# Side-chain replacements in a minibinder against a bacterial cupin domain

The target is a bacterial Cupin 2 conserved barrel domain-containing protein. Its binding site consists mostly of loops, with contributions from neighbouring strands and a helix near the N-terminus. All structures and outcomes described here are computed, and none rests on a measured affinity.

Target sequence: MSAHDIPPVTDEERSRWPAHGVVKLEKPFIDARGMIQPLVDEMMRSAVMIKSKAGSIRANHYHKTDWHYCYVIAGQVEYFHRPTGSNDEPAVIVVNEGEMVFTPPMVDHGMRFPVDTVFLTLGRNPRDQATYESDVVRVEFVPTEGWTSWSPGEAQSRGDDEKGGDD

Starting binder sequence: SEEETEAAIAKFEARLEQSTDPSARSFLKSMIVYLEENPGQSPLPTLGYVDWLADEFRAQKKSRGEDNLDELDALIAEAKAEIAAR

The two are predicted to dock like this:
């Protein structure tokens, strides 16, 4: 796989995407052993688990070709969105534990975390830094004042910096 | 093709210059940005994407107490016709 081996978005692929927003999940299989919740039956190239502290904000961008499903394992996401290019006030969806939101390409989106949150991001594209950065366009449309946000000059967890960590 | 994409952008830019309604302007800007970011694929967005975009702008207009959707709906119909035409 090349560093930028991202297949183009075709009309056929686009026709298979779910609607933007909260995904209607299949009914879980429940028995005495517990539960199996089907999530996504699509070709995916990446899966990332994200842990966000209460008071933090992520994303504030759009993707040129990537889509992702974000499944909330624990906590809550305030999911802001608007069509890319719009200057209008964003809409917000509260995504709770056990819910999943789908974001297509060319949608500005931002995520605020009012409580400690763990979520799974299942994506169209690989998540290596070169691929991610070539596809993401940052748009600060959800204000970050008072929220802990991404900063390219401030790396506090691993190595020198934290790149490609949003969404 | 790139020529078809450029022609569509020019058409929407011309309509943008004539539009004064904020929702109509924002809808046209979103269409233009889409075309600029997807040049190697369909020259126009899918009807499904346009329907989603339309619903967003209708909801925004209604939330501002702007009950007359006629101009926005006319633009949406025109964009969909442009997509459907070959």
């Amino acid at each position: 796989m090349s560093a930028h081996d991202i297949p183009p978005v075709t009309d056929e692929e686009r026709s298979r995407w779910p609607a933007h927003g909260v995904v209607k999940l299949e009914k879980p299989f429940i028995d005495a052993r517990g539960m199996i919740q089907p999530l996504v039956d699509e070709m995916m190239r990446s899966a990332v688990m994200i842990k966000s502290k209460a008071g933090s904000i992520r994303a504030n961008h759009y993707h040129k070709t990537d889509w992702h499903y974000c499944y909330v394992i624990a906590g809550q996401v305030e999911y802001f969105h608007r069509p890319t290019g719009s200057n209008d006030e964003p809409a917000v969806i509260v995504v709770n534990e056990g819910e999943m939101v789908f974001t297509p390409p060319m949608v500005d989106h931002g995520m605020r975390f009012p409580v400690d949150t763990v979520f799974l991001t299942l994506g169209r594209n690989p998540r290596d830094q070169a691929t991610y950065e070539s596809d993401v366009v940052r748009v600060e449309f959800v204000p970050t004042e008072g929220w802990t946000s991404w900063s390219p000059g401030e790396a506090q967890s691993r190595g020198d910096d934290e790149k490609g960590g949003d969404d | 093709s790139e020529e078809e994409t450029e022609a569509a952008i020019a058409k929407f830019e011309a309509r943008l210059e004539q539009s004064t309604d904020p929702s109509a302007r924002s809808f046209l800007k979103s269409m233009i940005v889409y075309l600029e970011e997807n040049p190697g694929q369909s020259p126009l967005p899918t009807l499904g994407y346009v329907d989603w975009l339309a619903d967003e702008f209708r909801a925004q207009k209604k939330s501002r107490g702007e009950d007359n959707l006629d101009e926005l709906d006319a633009l949406i119909a025109e964009a969909k016709a442009e997509i459907a035409a070959r």

The binder has 86 residues and meets the target mainly through helices 2 and 3. Helix 2 runs along the target's Thr84–Asp88 loop and reaches Tyr62, Lys64 and Met106, while helix 3 lies against Pro83, Ser86 and Val107. Each variant is made from, and compared with, the best design so far, called the current lead. Initially this is the starting binder.

## The Thr84–Asn87 stretch and Met106

The first variant combines K29E and S30D in helix 2. The binder's Lys29 grazes target Gly85 and Asn87, and its Ser30 hydrogen-bonds to the backbone of target Thr84. The pair presumably makes the binder inferior to the current lead, and is not retained. The variant cannot be placed reliably on the target. Adding negative charge near target Asp88 may be unfavourable, but the effects of the two replacements cannot be separated.

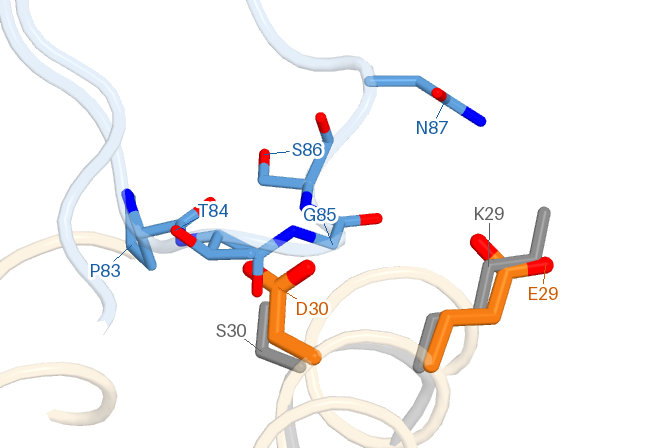
S30D and K29E, overlaid on the earlier design's pose beside target Pro83 to Asn87, with old side chains in gray, new ones in orange and target residues in blue. In every panel, a dashed line is a polar contact in that particular model; the discussion ignores those that don't recur across predictions.

Y49L replaces a helix 3 tyrosine that makes only marginal contact with target Met106. This variant is predicted to underperform the current lead, so Tyr49 stays. No dependable pose emerges for it. The ring or its hydroxyl may matter, although so slight an original contact does not explain the result.

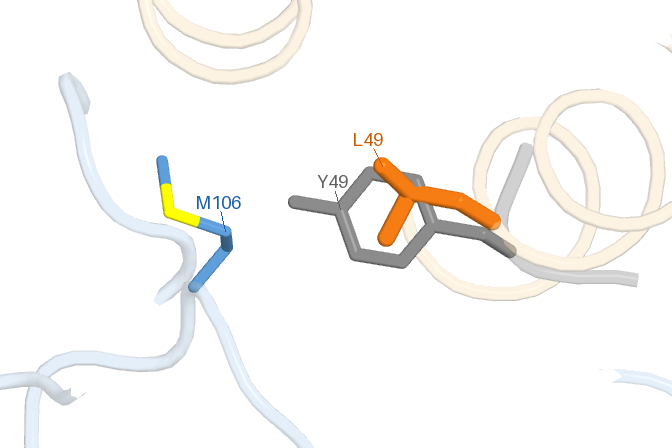
Y49L, overlaid on the earlier design's pose beside target Met106.

K29W puts a bulky aromatic group in place of the binder lysine that brushes target Gly85 and Asn87. Introduced into the current lead, it is expected to impair binding and is discarded. The modelled binding mode is uncertain. A rigid indole is plausibly a poor partner for a stretch of loop that offers mainly backbone and polar groups.

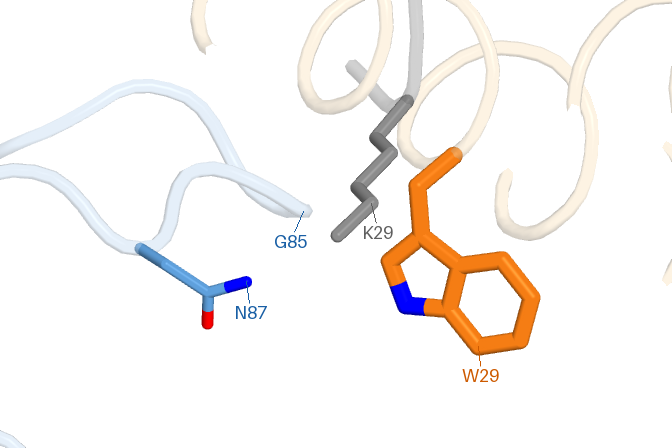
K29W beside target Gly85 and Asn87.

S30M changes only the binder serine that bonds to the backbone of target Thr84. With it in place, the target is predicted to be engaged less well than by the current lead, which is unchanged. Again the complex has no trustworthy geometry. Methionine lacks the hydroxyl and needs more room, and either difference could disturb a close approach to the loop.

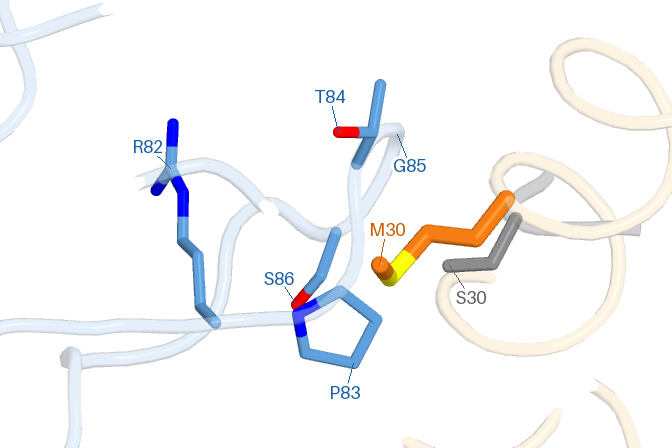
S30M, overlaid on the earlier design's pose beside target Arg82 to Ser86.

## Around Asp88, Lys64 and the loop backbone

S26N alters a helix 2 serine that hydrogen-bonds to target Asp88. For binding the target, this presumably makes the variant superior, and it becomes the current lead. Asn26 preserves the bond to Asp88, adds one to the backbone of Asn87 and rests against Ser86. The amide reaches farther than a hydroxyl and has separate donor and acceptor groups, which probably lets it engage more of the loop.

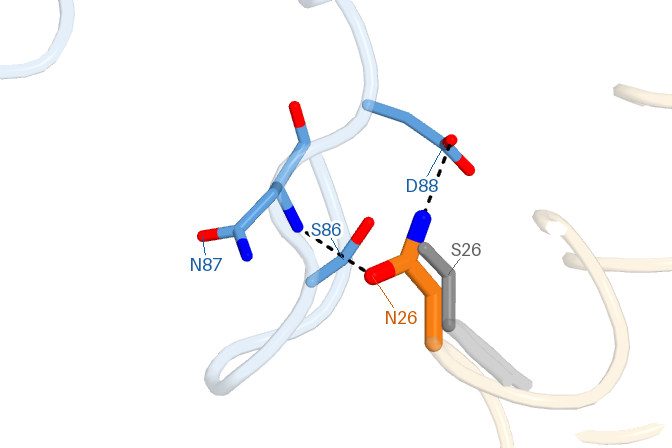
S26N beside target Ser86, Asn87 and Asp88.

R64Y removes a helix 3 arginine that forms a salt bridge with target Asp88. The computed standing of this variant is below that of the current lead, so Arg64 is kept. The tyrosine only skims target Glu89, and the binder's Phe57 loses contact with target Ser86. A neutral ring is probably a poor substitute for a positive charge beside these acidic residues.

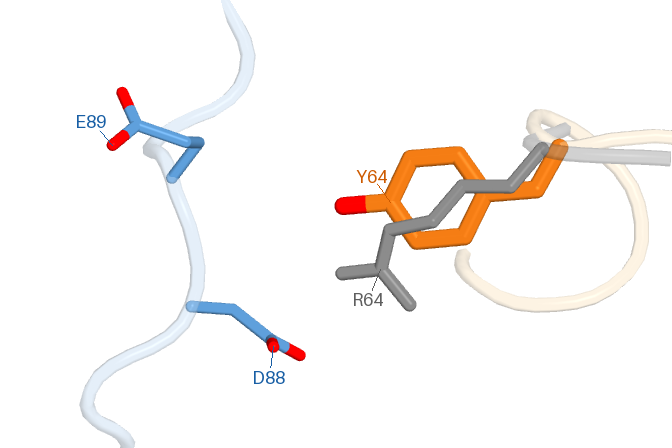
R64Y beside target Asp88 and Glu89.

The next variant reverses two binder charges with E37K and R64E. Glu37 hydrogen-bonds to target Tyr62 and lies along target Lys64, forming a salt bridge with it, while the binder's Arg64 pairs with Asp88. Together the replacements are predicted to impair binding severely, and neither is adopted. No reliable arrangement of the complex is obtained. Each would set like charges face to face, a likely cause, though their separate costs are unknown.

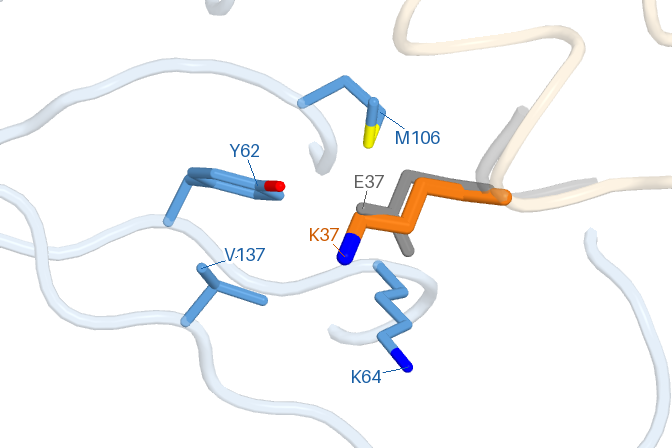
E37K, overlaid on the earlier design's pose beside target Tyr62, Lys64, Met106 and Val137.

S30N substitutes an amide for the binder hydroxyl that bonds to the backbone of target Thr84. With Asn30, modelled engagement of the target is far worse than for the current lead, and the serine remains. The pose is again unresolved. Since polar asparagine and nonpolar methionine both fare badly, the position probably needs the small size of serine or the exact placement of its hydroxyl.

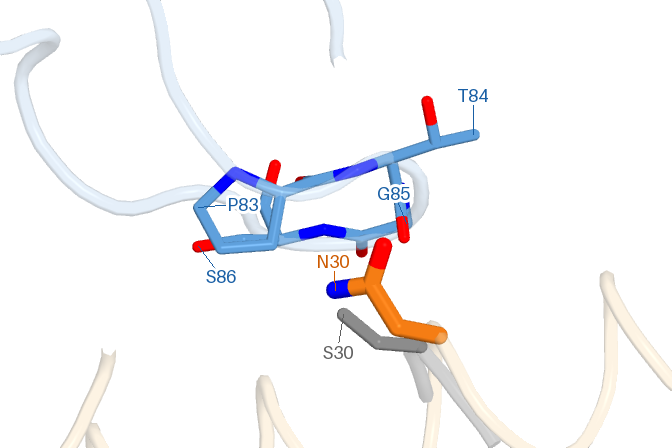
S30N, overlaid on the earlier design's pose beside target Pro83 to Ser86.

K29Q and Q60S are introduced together. The binder's Lys29 lightly contacts target Gly85 and Asn87, and its Gln60, in helix 3, lies against target Pro83. The combination presumably makes the binder far superior, and this variant becomes the current lead. Gln29 hydrogen-bonds to the backbone of Gly85, and Ser60 to Asp88. The binder's Trp52 and Glu56 now also touch Pro83, although Glu56 loses a hydrogen bond to target His20. A closer polar match to the loop and a resettling of helix 3 may both contribute, but the gain cannot be assigned to either replacement alone.

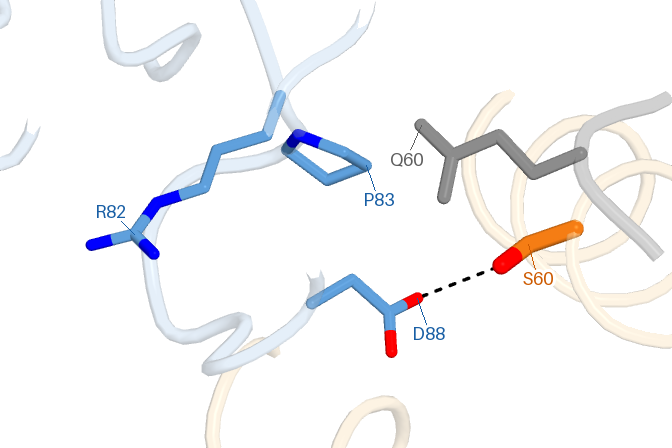
Q60S beside target Arg82, Pro83 and Asp88.

N26S restores the original serine where the binder's Asn26 touches target Ser86 and bonds to Asp88 and the Asn87 backbone. The variant is predicted to underperform the current lead by a wide margin, so Asn26 is retained. Ser26 keeps only the contact with Ser86. The binder's Gln29 switches its hydrogen bond from the Gly85 backbone to Asn87, and its Thr46 loses a bond to target Asp11. Together with S26N, this suggests that the asparagine helps hold helix 2 in register with the loop.

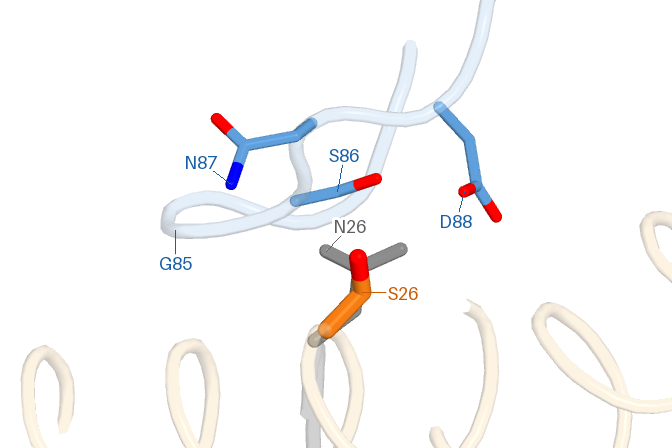
N26S beside target Gly85 to Asp88.

## Helix 3 against Pro83 and the N-terminal segment

W52Y exchanges one aromatic residue for another where the binder's Trp52 rests on target Pro83 and Val107. Swapped into the current lead, it is expected to boost binding, and it is carried forward. Tyr52 maintains those contacts and also meets target His20. Elsewhere, the binder's Pro45 reaches target Val9 and its Tyr49 bonds to the Met106 backbone, while the contacts of binder Thr46 with target Asp11 and of Tyr49 with target Arg14 disappear. The narrower ring may allow helix 3 to seat more favourably.

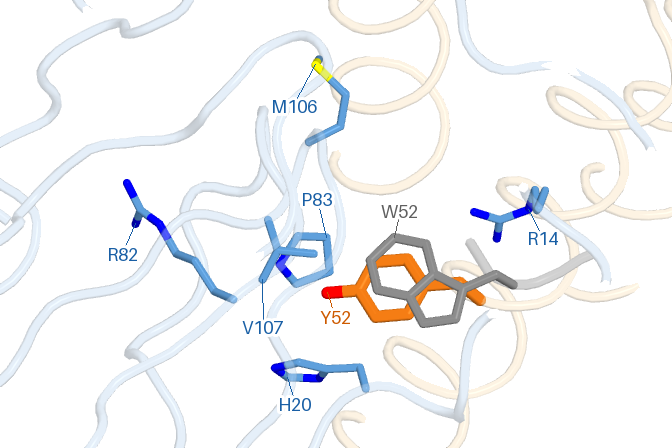
W52Y among target Arg14, His20, Arg82, Pro83, Met106 and Val107.

P45V replaces a proline near the start of helix 3 that touches target Val9 and Asp11. With valine in place, the target is predicted to be engaged better, and this variant is the new current lead. Val45 still contacts Val9 but meets Arg14 instead of Asp11. Its branched nonpolar side chain may fit better against Val9 and the aliphatic part of Arg14, though removing proline could also alter the local backbone.

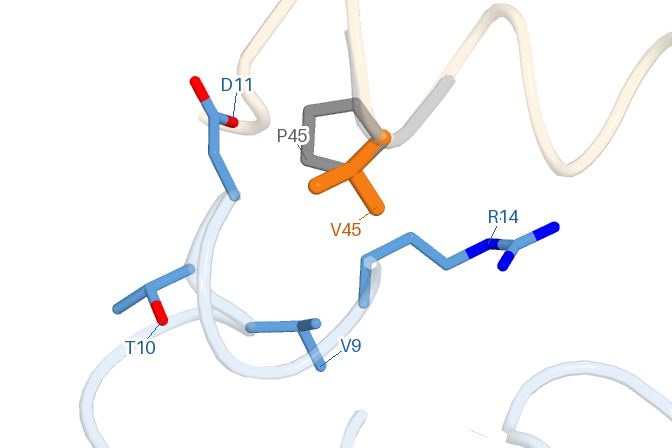
P45V beside target Val9, Thr10, Asp11 and Arg14.

E56D shortens an acidic binder side chain that lies against target Pro83. It presumably leaves binding about on par with the current lead, and is not taken up. Asp56 still touches Pro83, while the bond from binder Ser60 to target Asp88 is lost. Neither that bond nor the extra length of glutamate appears essential in this setting.

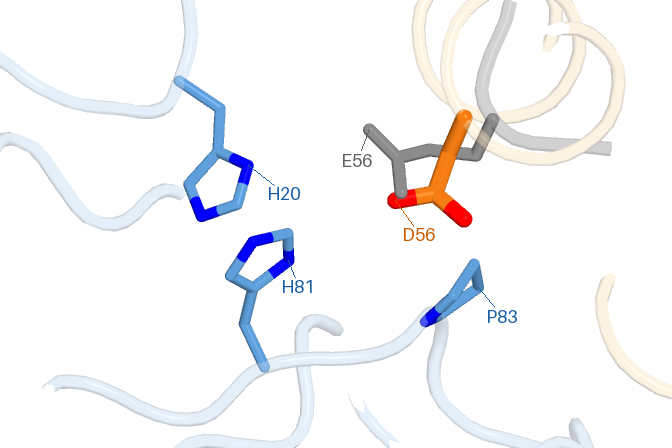
E56D beside target His20, His81 and Pro83.

E56M makes the same binder position nonpolar, again replacing the glutamate that touches target Pro83. The variant is predicted to roughly match the current lead, which keeps Glu56. Met56 contacts both Pro83 and target His81, with no evident benefit. Along with E56D, this implies that the position tolerates differences in both length and charge.

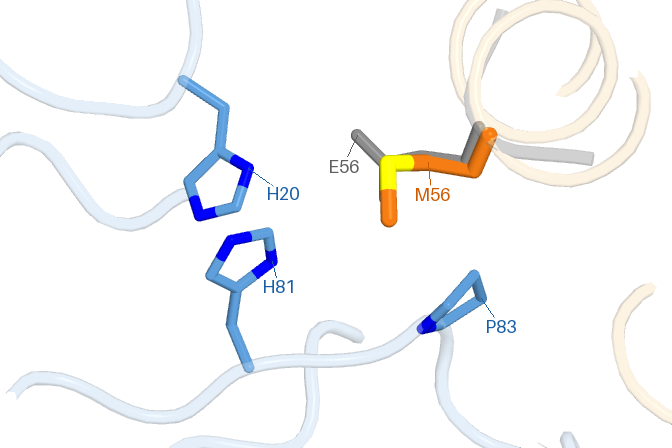
E56M beside target His20, His81 and Pro83.

Y52N puts a small amide in place of the binder ring that contacts target His20, Pro83 and Val107. In the current lead it is expected to impair binding, so Tyr52 stays. Asn52 loses those contacts and only grazes target Arg14. The binder's Ser42, Tyr49 and Ser60 lose their hydrogen bonds to target Asp11, the Met106 backbone and Asp88, respectively. Binder Ser30 gains a bond to the Ser86 backbone and Val45 gains contact with target Thr10 and Asp11, evidently without compensating. Asparagine is probably too small and polar to cover the surface that either aromatic residue occupies.

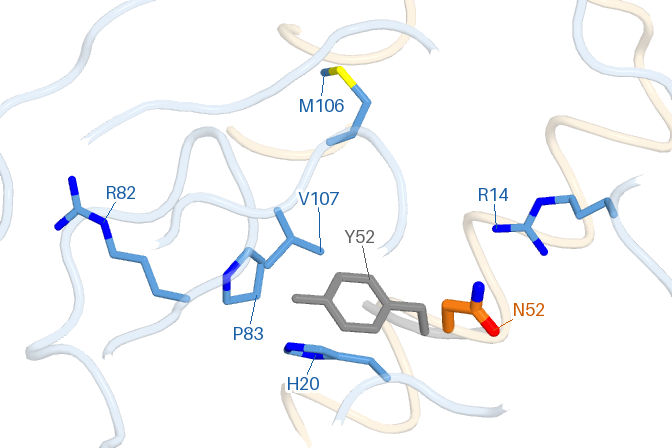
Y52N among target Arg14, His20, Arg82, Pro83, Met106 and Val107.

## The complete interface

The best design carries S26N, K29Q, P45V, W52Y and Q60S. It is predicted to bind far better than the starting binder, and its interface is modelled with confidence.

Final binder sequence: SEEETEAAIAKFEARLEQSTDPSARNFLQSMIVYLEENPGQSPLVTLGYVDYLADEFRASKKSRGEDNLDELDALIAEAKAEIAAR

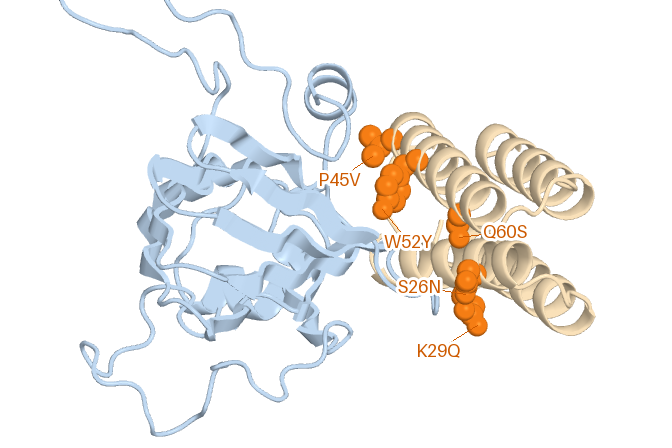
The whole final complex, with the target in pale blue, the binder in pale orange and side chains that differ from the start as orange spheres.

Along the target's Thr84–Asp88 loop, the predictions favour neutral polar side chains of suitable length: asparagine at binder position 26 and serine at 30. Glutamine at 29 and serine at 60 are favoured as a pair. The charge pairings of binder Glu37 with target Lys64 and binder Arg64 with target Asp88 appear worth preserving, although only Arg64 is tested alone.

On helix 3, the predictions favour an aromatic ring at 52 over target Pro83 and Val107, with tyrosine preferred to tryptophan. They also favour tyrosine at 49 beside Met106, and valine at 45 against Val9 and Arg14. Position 56 accepts glutamate, aspartate or methionine about equally.

The predictions argue against larger side chains at 30, tryptophan at 29, acids at 29 and 30 together, serine at 26, and the combined charge reversal at 37 and 64. They likewise disfavour tyrosine in place of Arg64, and giving up the ring at 49 or 52.